Editing a minibinder against a DjlA domain protein

The target is the co-chaperone DjlA N-terminal domain-containing protein from Cytophagales.

Target sequence: MNTNEEVNTLDQSTAEPADLYMGLGSVAYALAKVDGRIQLAEMQTVKELLASVPHGDLALYAFFLRENCGETVEEAYAFGMRRFSNNRKGLTEPLKKQFINILIQIAQAHDDTSRKEQELIKRFRRDLRRL

Starting minibinder: SEEEKLLKEAEKLIKELEELKDEEVRKKVEFIKKLFKEAMAKAKNPEERLLIIRHFVLHLEKMLPKVERRREERRRR

The predicted pose of the binder on its target:
């Protein structure tokens, strides 16, 4: 299923989906930060992947706001999950899968996905199911 | 308007942050002001504008010292 097509078929009430991408940016930050300092390869991959989604400029905005402020992994993750929880109707199963796949790709930006990154993605899958 | 109210809140927070006289805070505020302006220039509708402003306000608020630290500073002065 193509997420670009899903977004393109939604009407103006999909302003809620825009906040979902603010959530994506926040969770992407949490993942990128989970091992401490964000590596250059991860930063490049984040920029490329987030720029390619609908509302990618908003996802990047959310990411860089947190990077600038040095937000903790837990704060960024919780904030992102609140965006998803507040916008359940727009958070379709295909979109959940897309967001999970984006996190997987960010985690694969260098040689190995770390154990902490694997655990955060596993947590994300579980938390999205429970919404 | 809600947008006008949020923008006034952001201006108030920026002024409070500038009054801290902290060079690192000032650099961070200038950077997110640039992010904010770039995002607003690309906003497609009023809903996106509100989201951008709300997130801007939230981050400005997070830069302020906690109440306990501000109270301790006032007591020492």
């Amino acid at each position: 299923m193509n997420t670009n097509e899903e977004v393109n078929t939604l009407d103006q009430s999909t302003a809620e989906p825009a906040d979902l991408y603010m959530g994506l940016g926040s969770v992407a930050y949490a993942l990128a930060k989970v091992d401490g300092r964000i590596q250059l390869a991860e930063m490049q991959t984040v920029k490329e992947l987030l720029a390619s989604v609908p509302h990618g400029d908003l996802a990047l905005y959310a990411f860089f706001l947190r990077e600038n402020c040095g937000e903790t992994v837990e704060e960024a993750y919780a904030f992102g999950m609140r965006r998803f929880s507040n916008n359940r109707k727009g958070l379709t199963e295909p979109l959940k899968k897309q967001f999970i796949n984006i996190l997987i790709q960010i985690a694969q930006a260098h040689d190995d996905t770390s154990r902490k990154e694997q655990e955060l993605i596993k947590r994300f899958r579980r938390d999205l199911r429970r919404l | 308007s809600e947008e006008e109210k949020l923008l006034k809140e952001a201006e108030k927070l920026i002024k409070e942050l500038e009054e801290l006289k902290d060079e690192e805070v000032r650099k961070k505020v200038e950077f997110i002001k640039k992010l904010f302006k770039e995002a607003m220039a690309k906003a497609k509708n009023p809903e996106e504008r509100l989201l951008i402003i709300r997130h801007f306000v939230l981050h400005l608020e997070k830069m302020l010292p906690k109440v306990e630290r501000r109270r301790e500073e006032r007591r020492r002065r």

Every structure here, and every gain, loss or tie, is estimated by computation rather than measured.

Q: Round 1 edits Leu51 to Tyr. This leucine, in the binder's third helix, rests against the target's Ala18 and Asp19. Does the edit bring stronger predicted binding than the starting design, our baseline?

A: No, predicted binding weakens sharply. Tyrosine keeps the contact with Asp19 but loses Ala18, suggesting that its broad, rigid ring cannot settle where leucine does. Leu51 stays.

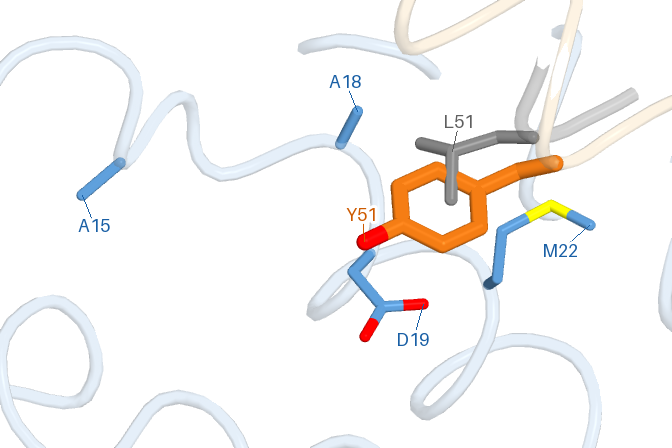
Leu51 to Tyr, with the old side chain in gray, the new one in orange, and target residues including Ala18, Asp19 and Met22 in blue. In every panel, a dashed line is a polar contact in that particular model; the description keeps to bonds found in a majority of the models.

Q: In the binder's second helix, Phe31 lies against the target's Asn68. What is Phe31 to Arg likely to do to binding?

A: Likely enhance it, by the prediction, and this becomes the baseline. Arginine keeps the contact and adds a hydrogen bond to Asn68. Elsewhere, binder Leu51 gains target Met22, while binder Lys28 and Ile32 let go of Asn68. A flexible polar side chain probably suits the asparagine's amide better than an oily ring does.

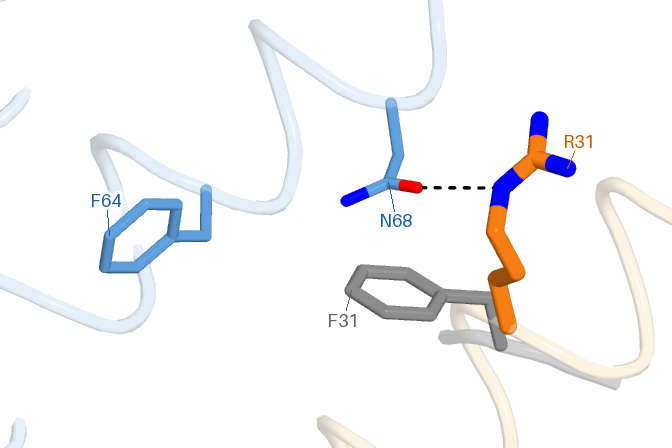
Phe31 to Arg, beside target Phe64 and Asn68.

Q: Phe56, in the binder's third helix, only grazes target Tyr61 and Leu65. Does Phe56 to Trp improve binding?

A: No, it makes modelled binding worse. Tryptophan grazes just Tyr61, and binder His59 trades a hydrogen bond to target Glu71 for one to the backbone of Leu65. The larger ring may disturb its neighbours while offering the target little.

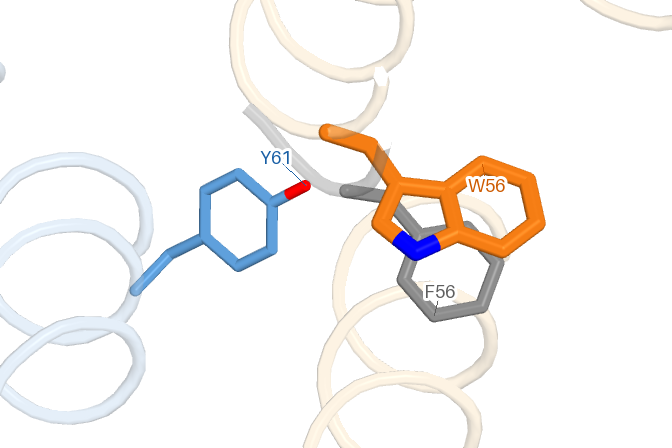
Phe56 to Trp, near target Tyr61.

Q: The binder's Ile32 sits in the second helix against target Leu65 and Cys69. What's the verdict on Ile32 to Leu?

A: Neutral. Computed binding is about the same, so Ile32 stays. Leucine only brushes target Leu65 and Asn68. Some packing elsewhere slips, while binder Lys28 regains a backbone hydrogen bond with Asn68, and these shifts may offset one another.

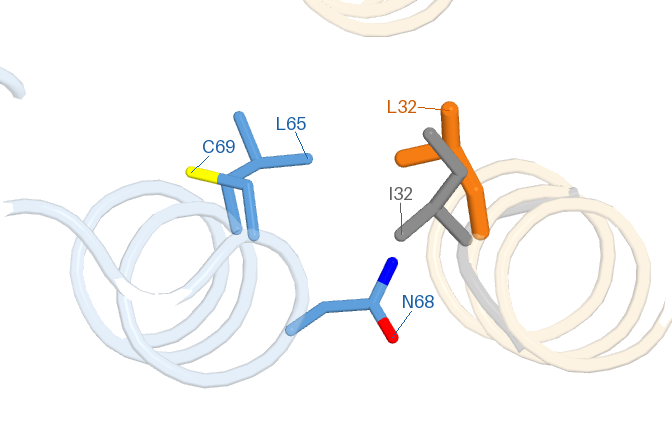
Ile32 to Leu, with target Leu65, Asn68 and Cys69.

Q: Further along that helix, Phe36 makes only glancing contact with target Tyr61. Does Phe36 to Val bind more strongly than the baseline?

A: No, binding is predicted to weaken, even though valine sits more closely against Tyr61. The contacts do not explain this. One possibility is that the ring helps hold the binder's own helices together.

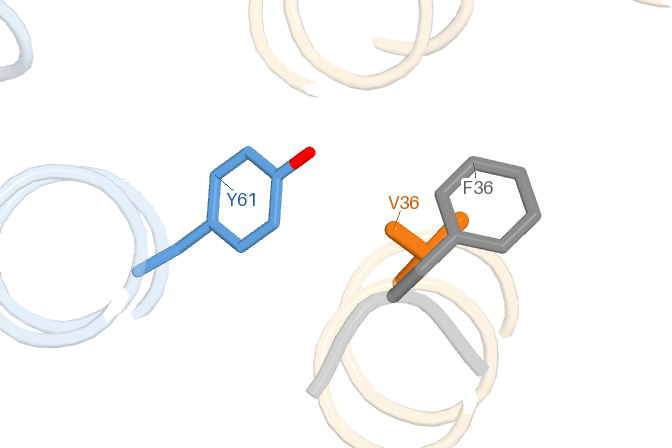
Phe36 to Val, next to target Tyr61.

Q: Leu35, also in the binder's second helix, nestles among target Tyr61, Phe64 and Leu65. What is Leu35 to Ser likely to do?

A: It is expected to diminish binding. Serine merely skims target Tyr61 and Asn68, binder Arg31 moves its hydrogen bond to the backbone of Asn68, and some third-helix contacts drop away. A small polar group is probably a poor cover for this hydrophobic patch.

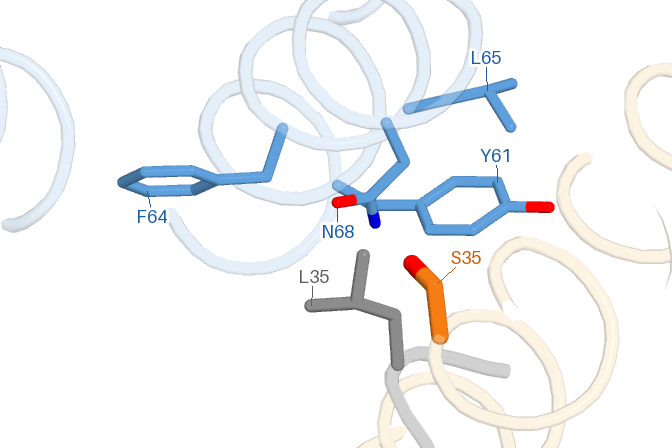
Leu35 to Ser, facing target Tyr61, Phe64, Leu65 and Asn68.

Q: A turn further on, the binder's Ala39 touches target Tyr61. Does Ala39 to Met improve binding?

A: No, the prediction is roughly neutral, and alanine is retained. Methionine reaches target Asp57 and Leu58 as well as Tyr61, and the contacts around target Asn68 reshuffle. The cost of holding a flexible side chain still may cancel what the added contact earns.

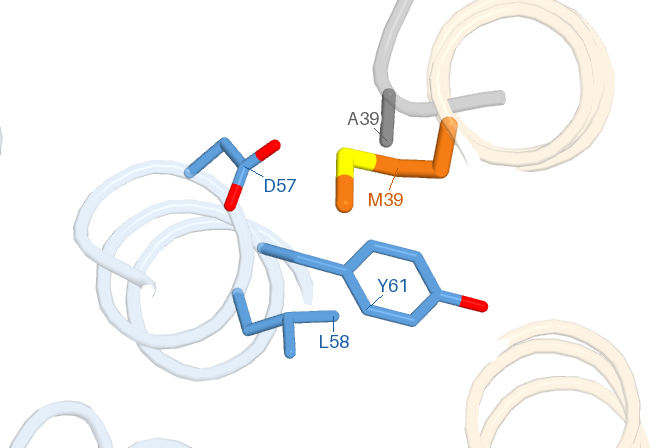
Ala39 to Met, with target Asp57, Leu58 and Tyr61.

Q: In the baseline, the third helix's Leu51 meets target Ala18, Asp19 and Met22. What's the verdict on Leu51 to Phe?

A: Unfavourable, with much weaker predicted binding. Phenylalanine holds Ala18 and Asp19 but loses Met22, and new contacts with target Asn68 do not make up the difference. Since it lacks tyrosine's hydroxyl and still fares badly, the ring's shape is the likely problem in both rounds.

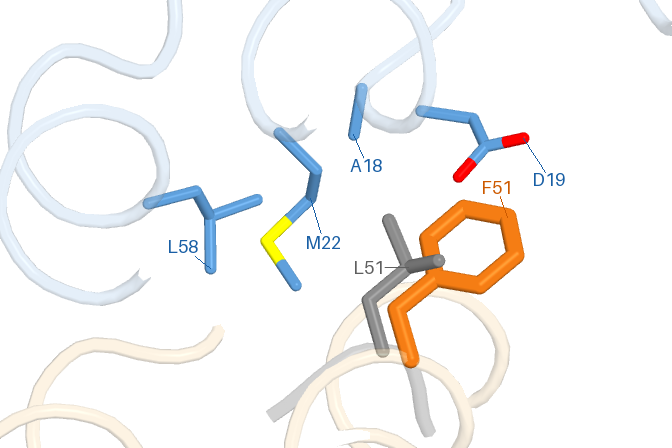
Leu51 to Phe, among target Ala18, Asp19, Met22 and Leu58.

Q: Glu47, early in the binder's third helix, scarcely reaches target Ala18. Does Glu47 to Gln bring about stronger binding?

A: No; modelled binding roughly matches the baseline, which stands. Glutamine has no lasting contact with the target, and binder Leu51 loses target Met22. The charge at this fringe position seems to matter little.

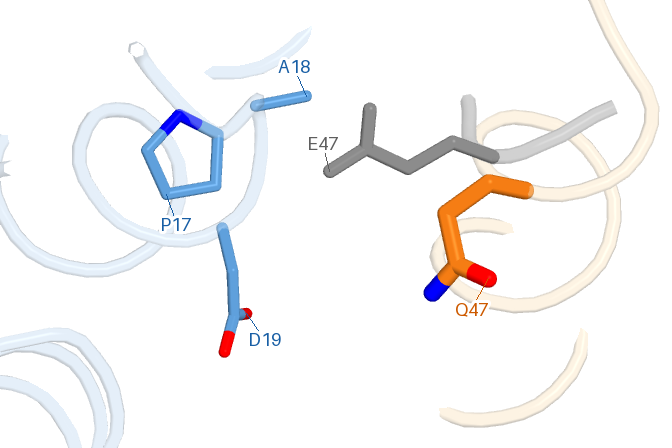
Glu47 to Gln, near target Pro17, Ala18 and Asp19.

Q: Back in the second helix, the methyl group of Ala39 leans on target Tyr61. What is Ala39 to Ser likely to do?

A: Likely nothing, as computed binding hardly moves, and Ala39 stays. Serine still touches Tyr61, although binder His59 loses target Arg66. With methionine also tolerated, this position appears undemanding about size and polarity.

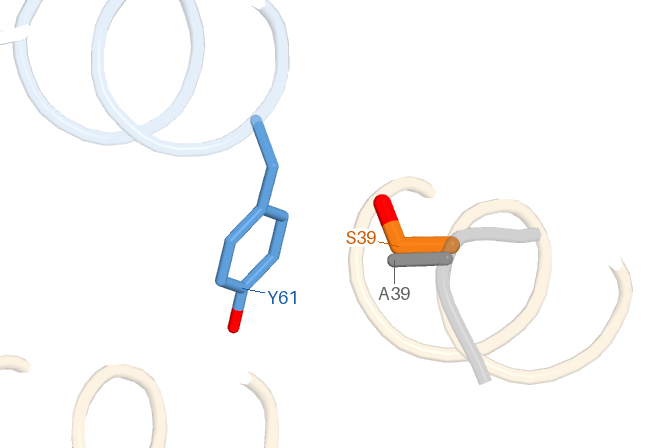
Ala39 to Ser, beside target Tyr61.

Q: Leu51 to Ile keeps the size of the third-helix side chain that lies on target Ala18, Asp19 and Met22. Does it improve binding?

A: No, predicted binding is worse. Isoleucine touches the same residues, and the only contact lost is binder His59 with target Arg66, so the contacts say little. Branching next to the backbone may fit less snugly, and it generally suits a helix less well.

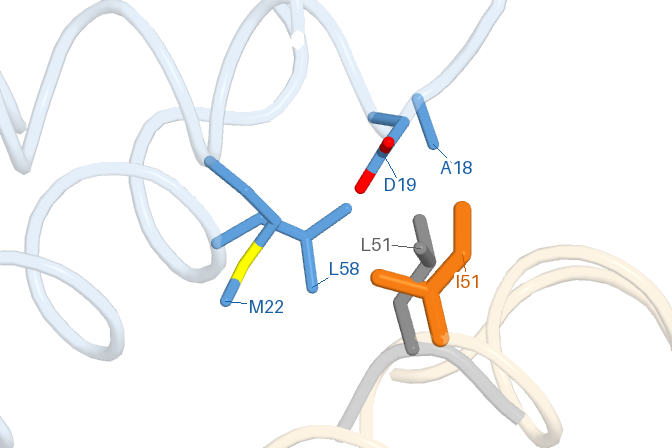
Leu51 to Ile, with target Ala18, Asp19, Met22 and Leu58.

Q: Leu51 to Lys puts a positive charge where that same leucine meets target Ala18, Asp19 and Met22. What's the verdict?

A: Unfavourable, with a large drop in computed binding. Lysine keeps those contacts and even forms a salt bridge with Asp19. A plausible reading is that stripping water from the charge, and giving up leucine's hydrophobic fit, costs more than the bridge repays.

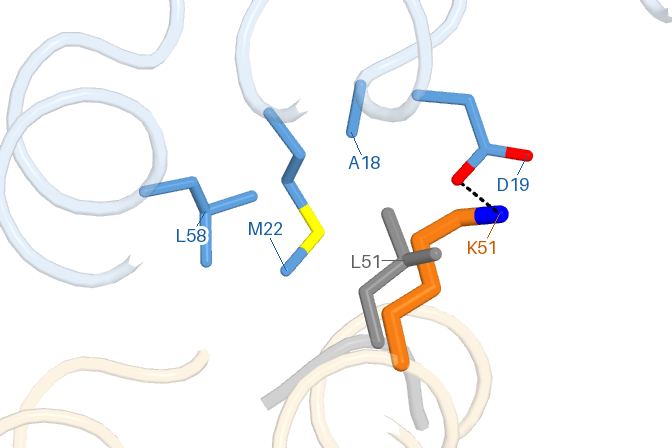
Leu51 to Lys, facing target Ala18, Asp19, Met22 and Leu58.

Q: Glu48, in the binder's third helix, hydrogen bonds to the target's His55 and rests on the target's Leu58. Does Glu48 to Thr give stronger binding than the baseline?

A: No, binding weakens in the model. Threonine keeps the leucine contact but loses the hydrogen bond. Being short and branched near the backbone, it probably fills this space less well than a longer polar side chain.

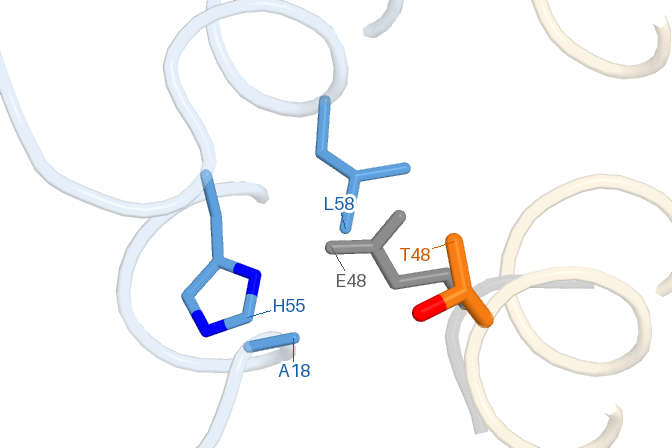
Glu48 to Thr, with target Ala18, His55 and Leu58.

Q: The binder has its own His55, in the third helix, touching target Met22, Tyr61 and Phe79. What is His55 to Glu likely to do?

A: It is predicted to enhance binding, and Glu55 joins Arg31 in the baseline. Glutamate keeps those contacts and adds a salt bridge with target Arg66. The gain probably comes from pairing opposite charges without giving up the existing packing.

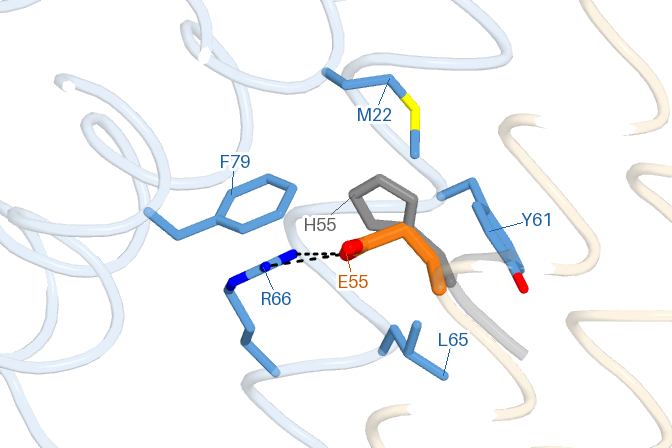
Binder His55 to Glu, among target Met22, Tyr61, Arg66 and Phe79.

Q: Binder Glu48 still bonds to target His55 and lies against target Leu58. Does Glu48 to Gln improve binding?

A: No, it is roughly neutral in the prediction, so Glu48 stays. Glutamine keeps the leucine contact and loses the hydrogen bond, just as threonine does. That suggests length and shape count for more here than the charge or the bond itself.

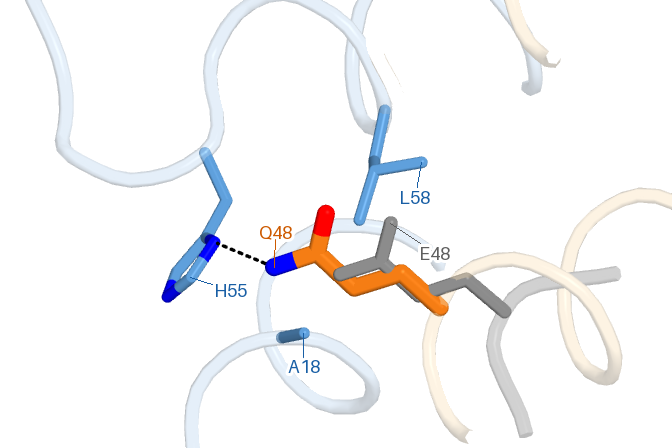
Glu48 to Gln, near target Ala18, His55 and Leu58.

Q: Ile52, in the binder's third helix, presses against target Leu58 and Tyr61 and shares a backbone hydrogen bond with that tyrosine. What's the verdict on Ile52 to Arg?

A: Unfavourable, with weaker modelled binding. Arginine keeps these contacts and adds a salt bridge with target Asp57, but binder Glu48 loses target His55 and Leu58, and binder Leu51 loses target Ala18. The long, charged side chain seems to make its bridge at its neighbours' expense.

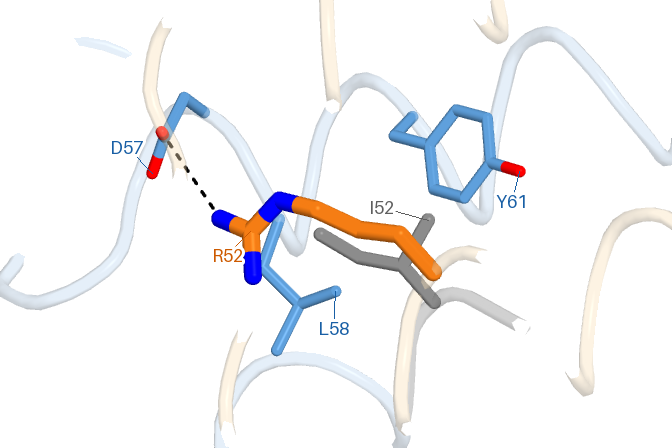
Ile52 to Arg, with target Asp57, Leu58 and Tyr61.

Q: The binder's Glu55 touches target Met22, Tyr61 and Phe79 and pairs with target Arg66. Does Glu55 to Trp bring about stronger binding?

A: No, computed binding weakens. Tryptophan keeps Met22 and Phe79 and reaches target Arg83, but gives up Tyr61 and the salt bridge. Binder Ile32 and His59 also lose target Cys69 and Arg66, respectively. Aromatic bulk appears to be a poor substitute for the negative charge.

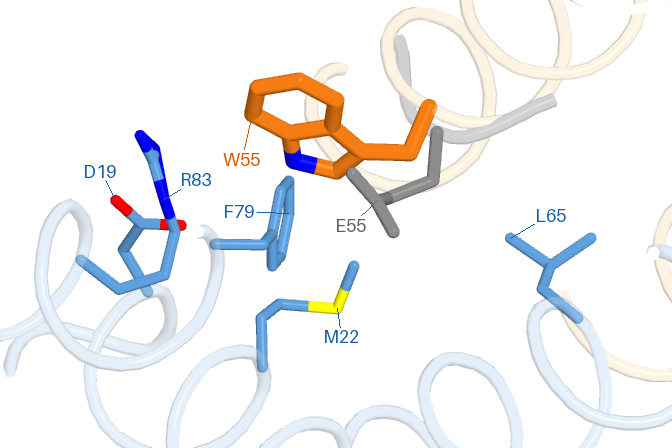
Glu55 to Trp, with the old binder laid onto the new pose, near target Met22, Phe79 and Arg83.

Q: Consider again the third helix's Glu48, with its hydrogen bond to target His55 and its contact with target Leu58. What is Glu48 to Phe likely to do?

A: It is expected to diminish binding greatly. The ring leaves both partners for target Ala18 and Asp19. Binder Leu51 loses Ala18, and binder Glu55 loses target Met22 and Tyr61. Phenylalanine probably intrudes on the surface Leu51 uses and unsettles the helix's fit.

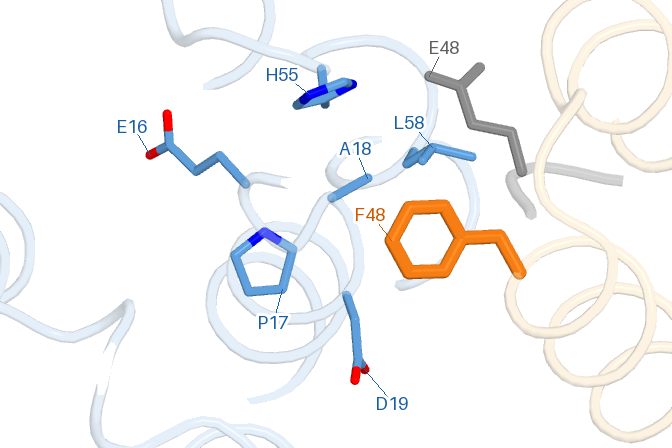
Glu48 to Phe, with target Ala18, Asp19, His55 and Leu58.

Q: Arg31, in the binder's second helix, lies along target Asn68 and hydrogen bonds to it. Does Arg31 to Gln improve binding?

A: No, predicted binding is about level, and Arg31 stays. Glutamine touches Asn68 without the hydrogen bond. The earlier gain here may therefore owe more to replacing phenylalanine with something polar than to arginine's bond or charge.

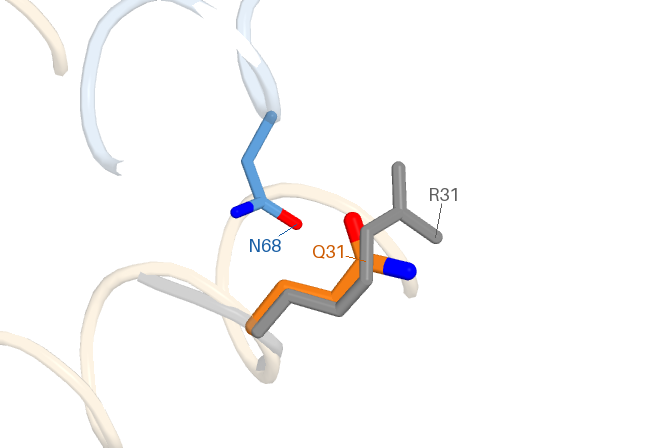
Arg31 to Gln, beside target Asn68.

The best design overall carries Phe31 to Arg and His55 to Glu. It is predicted to bind better than the starting design, and its interface is modelled with confidence.

Final sequence: SEEEKLLKEAEKLIKELEELKDEEVRKKVERIKKLFKEAMAKAKNPEERLLIIREFVLHLEKMLPKVERRREERRRR

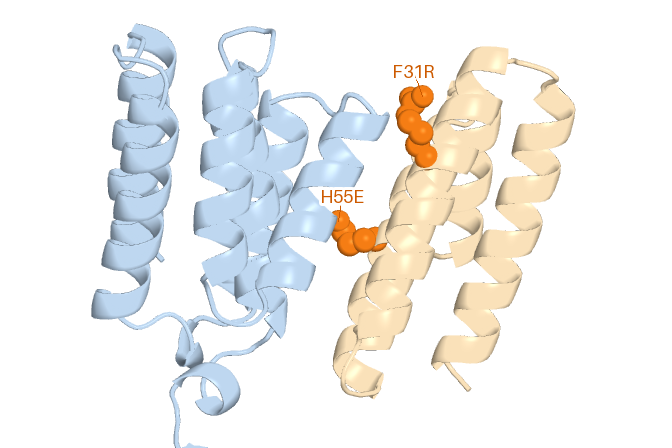
The final complex, with the target in pale blue, the binder in pale orange, and the edited side chains Arg31 and Glu55 as orange spheres.

So what does this target want? The predictions favour a hydrophobic centre built from the binder's second and third helices: Leu35 on target Tyr61 and Phe64, Ile52 on target Leu58 and Tyr61, and Leu51 on target Ala18, Asp19 and Met22. Position 51 is especially selective, with leucine ahead of every replacement tried, even isoleucine.

Around that centre they favour polar side chains with some reach: glutamate at binder position 55 to pair with target Arg66, arginine or glutamine at 31 beside target Asn68, and glutamate or glutamine at 48 against target Leu58. Binder positions 32, 39 and 47 tolerate the edits tried, while Phe36 and Phe56 are better kept despite their faint contact with the target.

The predictions argue against aromatic rings at binder positions 31, 48 and 51, tryptophan at 55, and short polar residues at 35 and 48. They also disfavour trading Leu51 or Ile52 for a positive charge. Among these edits, a new salt bridge goes with better predicted binding only where those hydrophobic residues and their packing are left intact.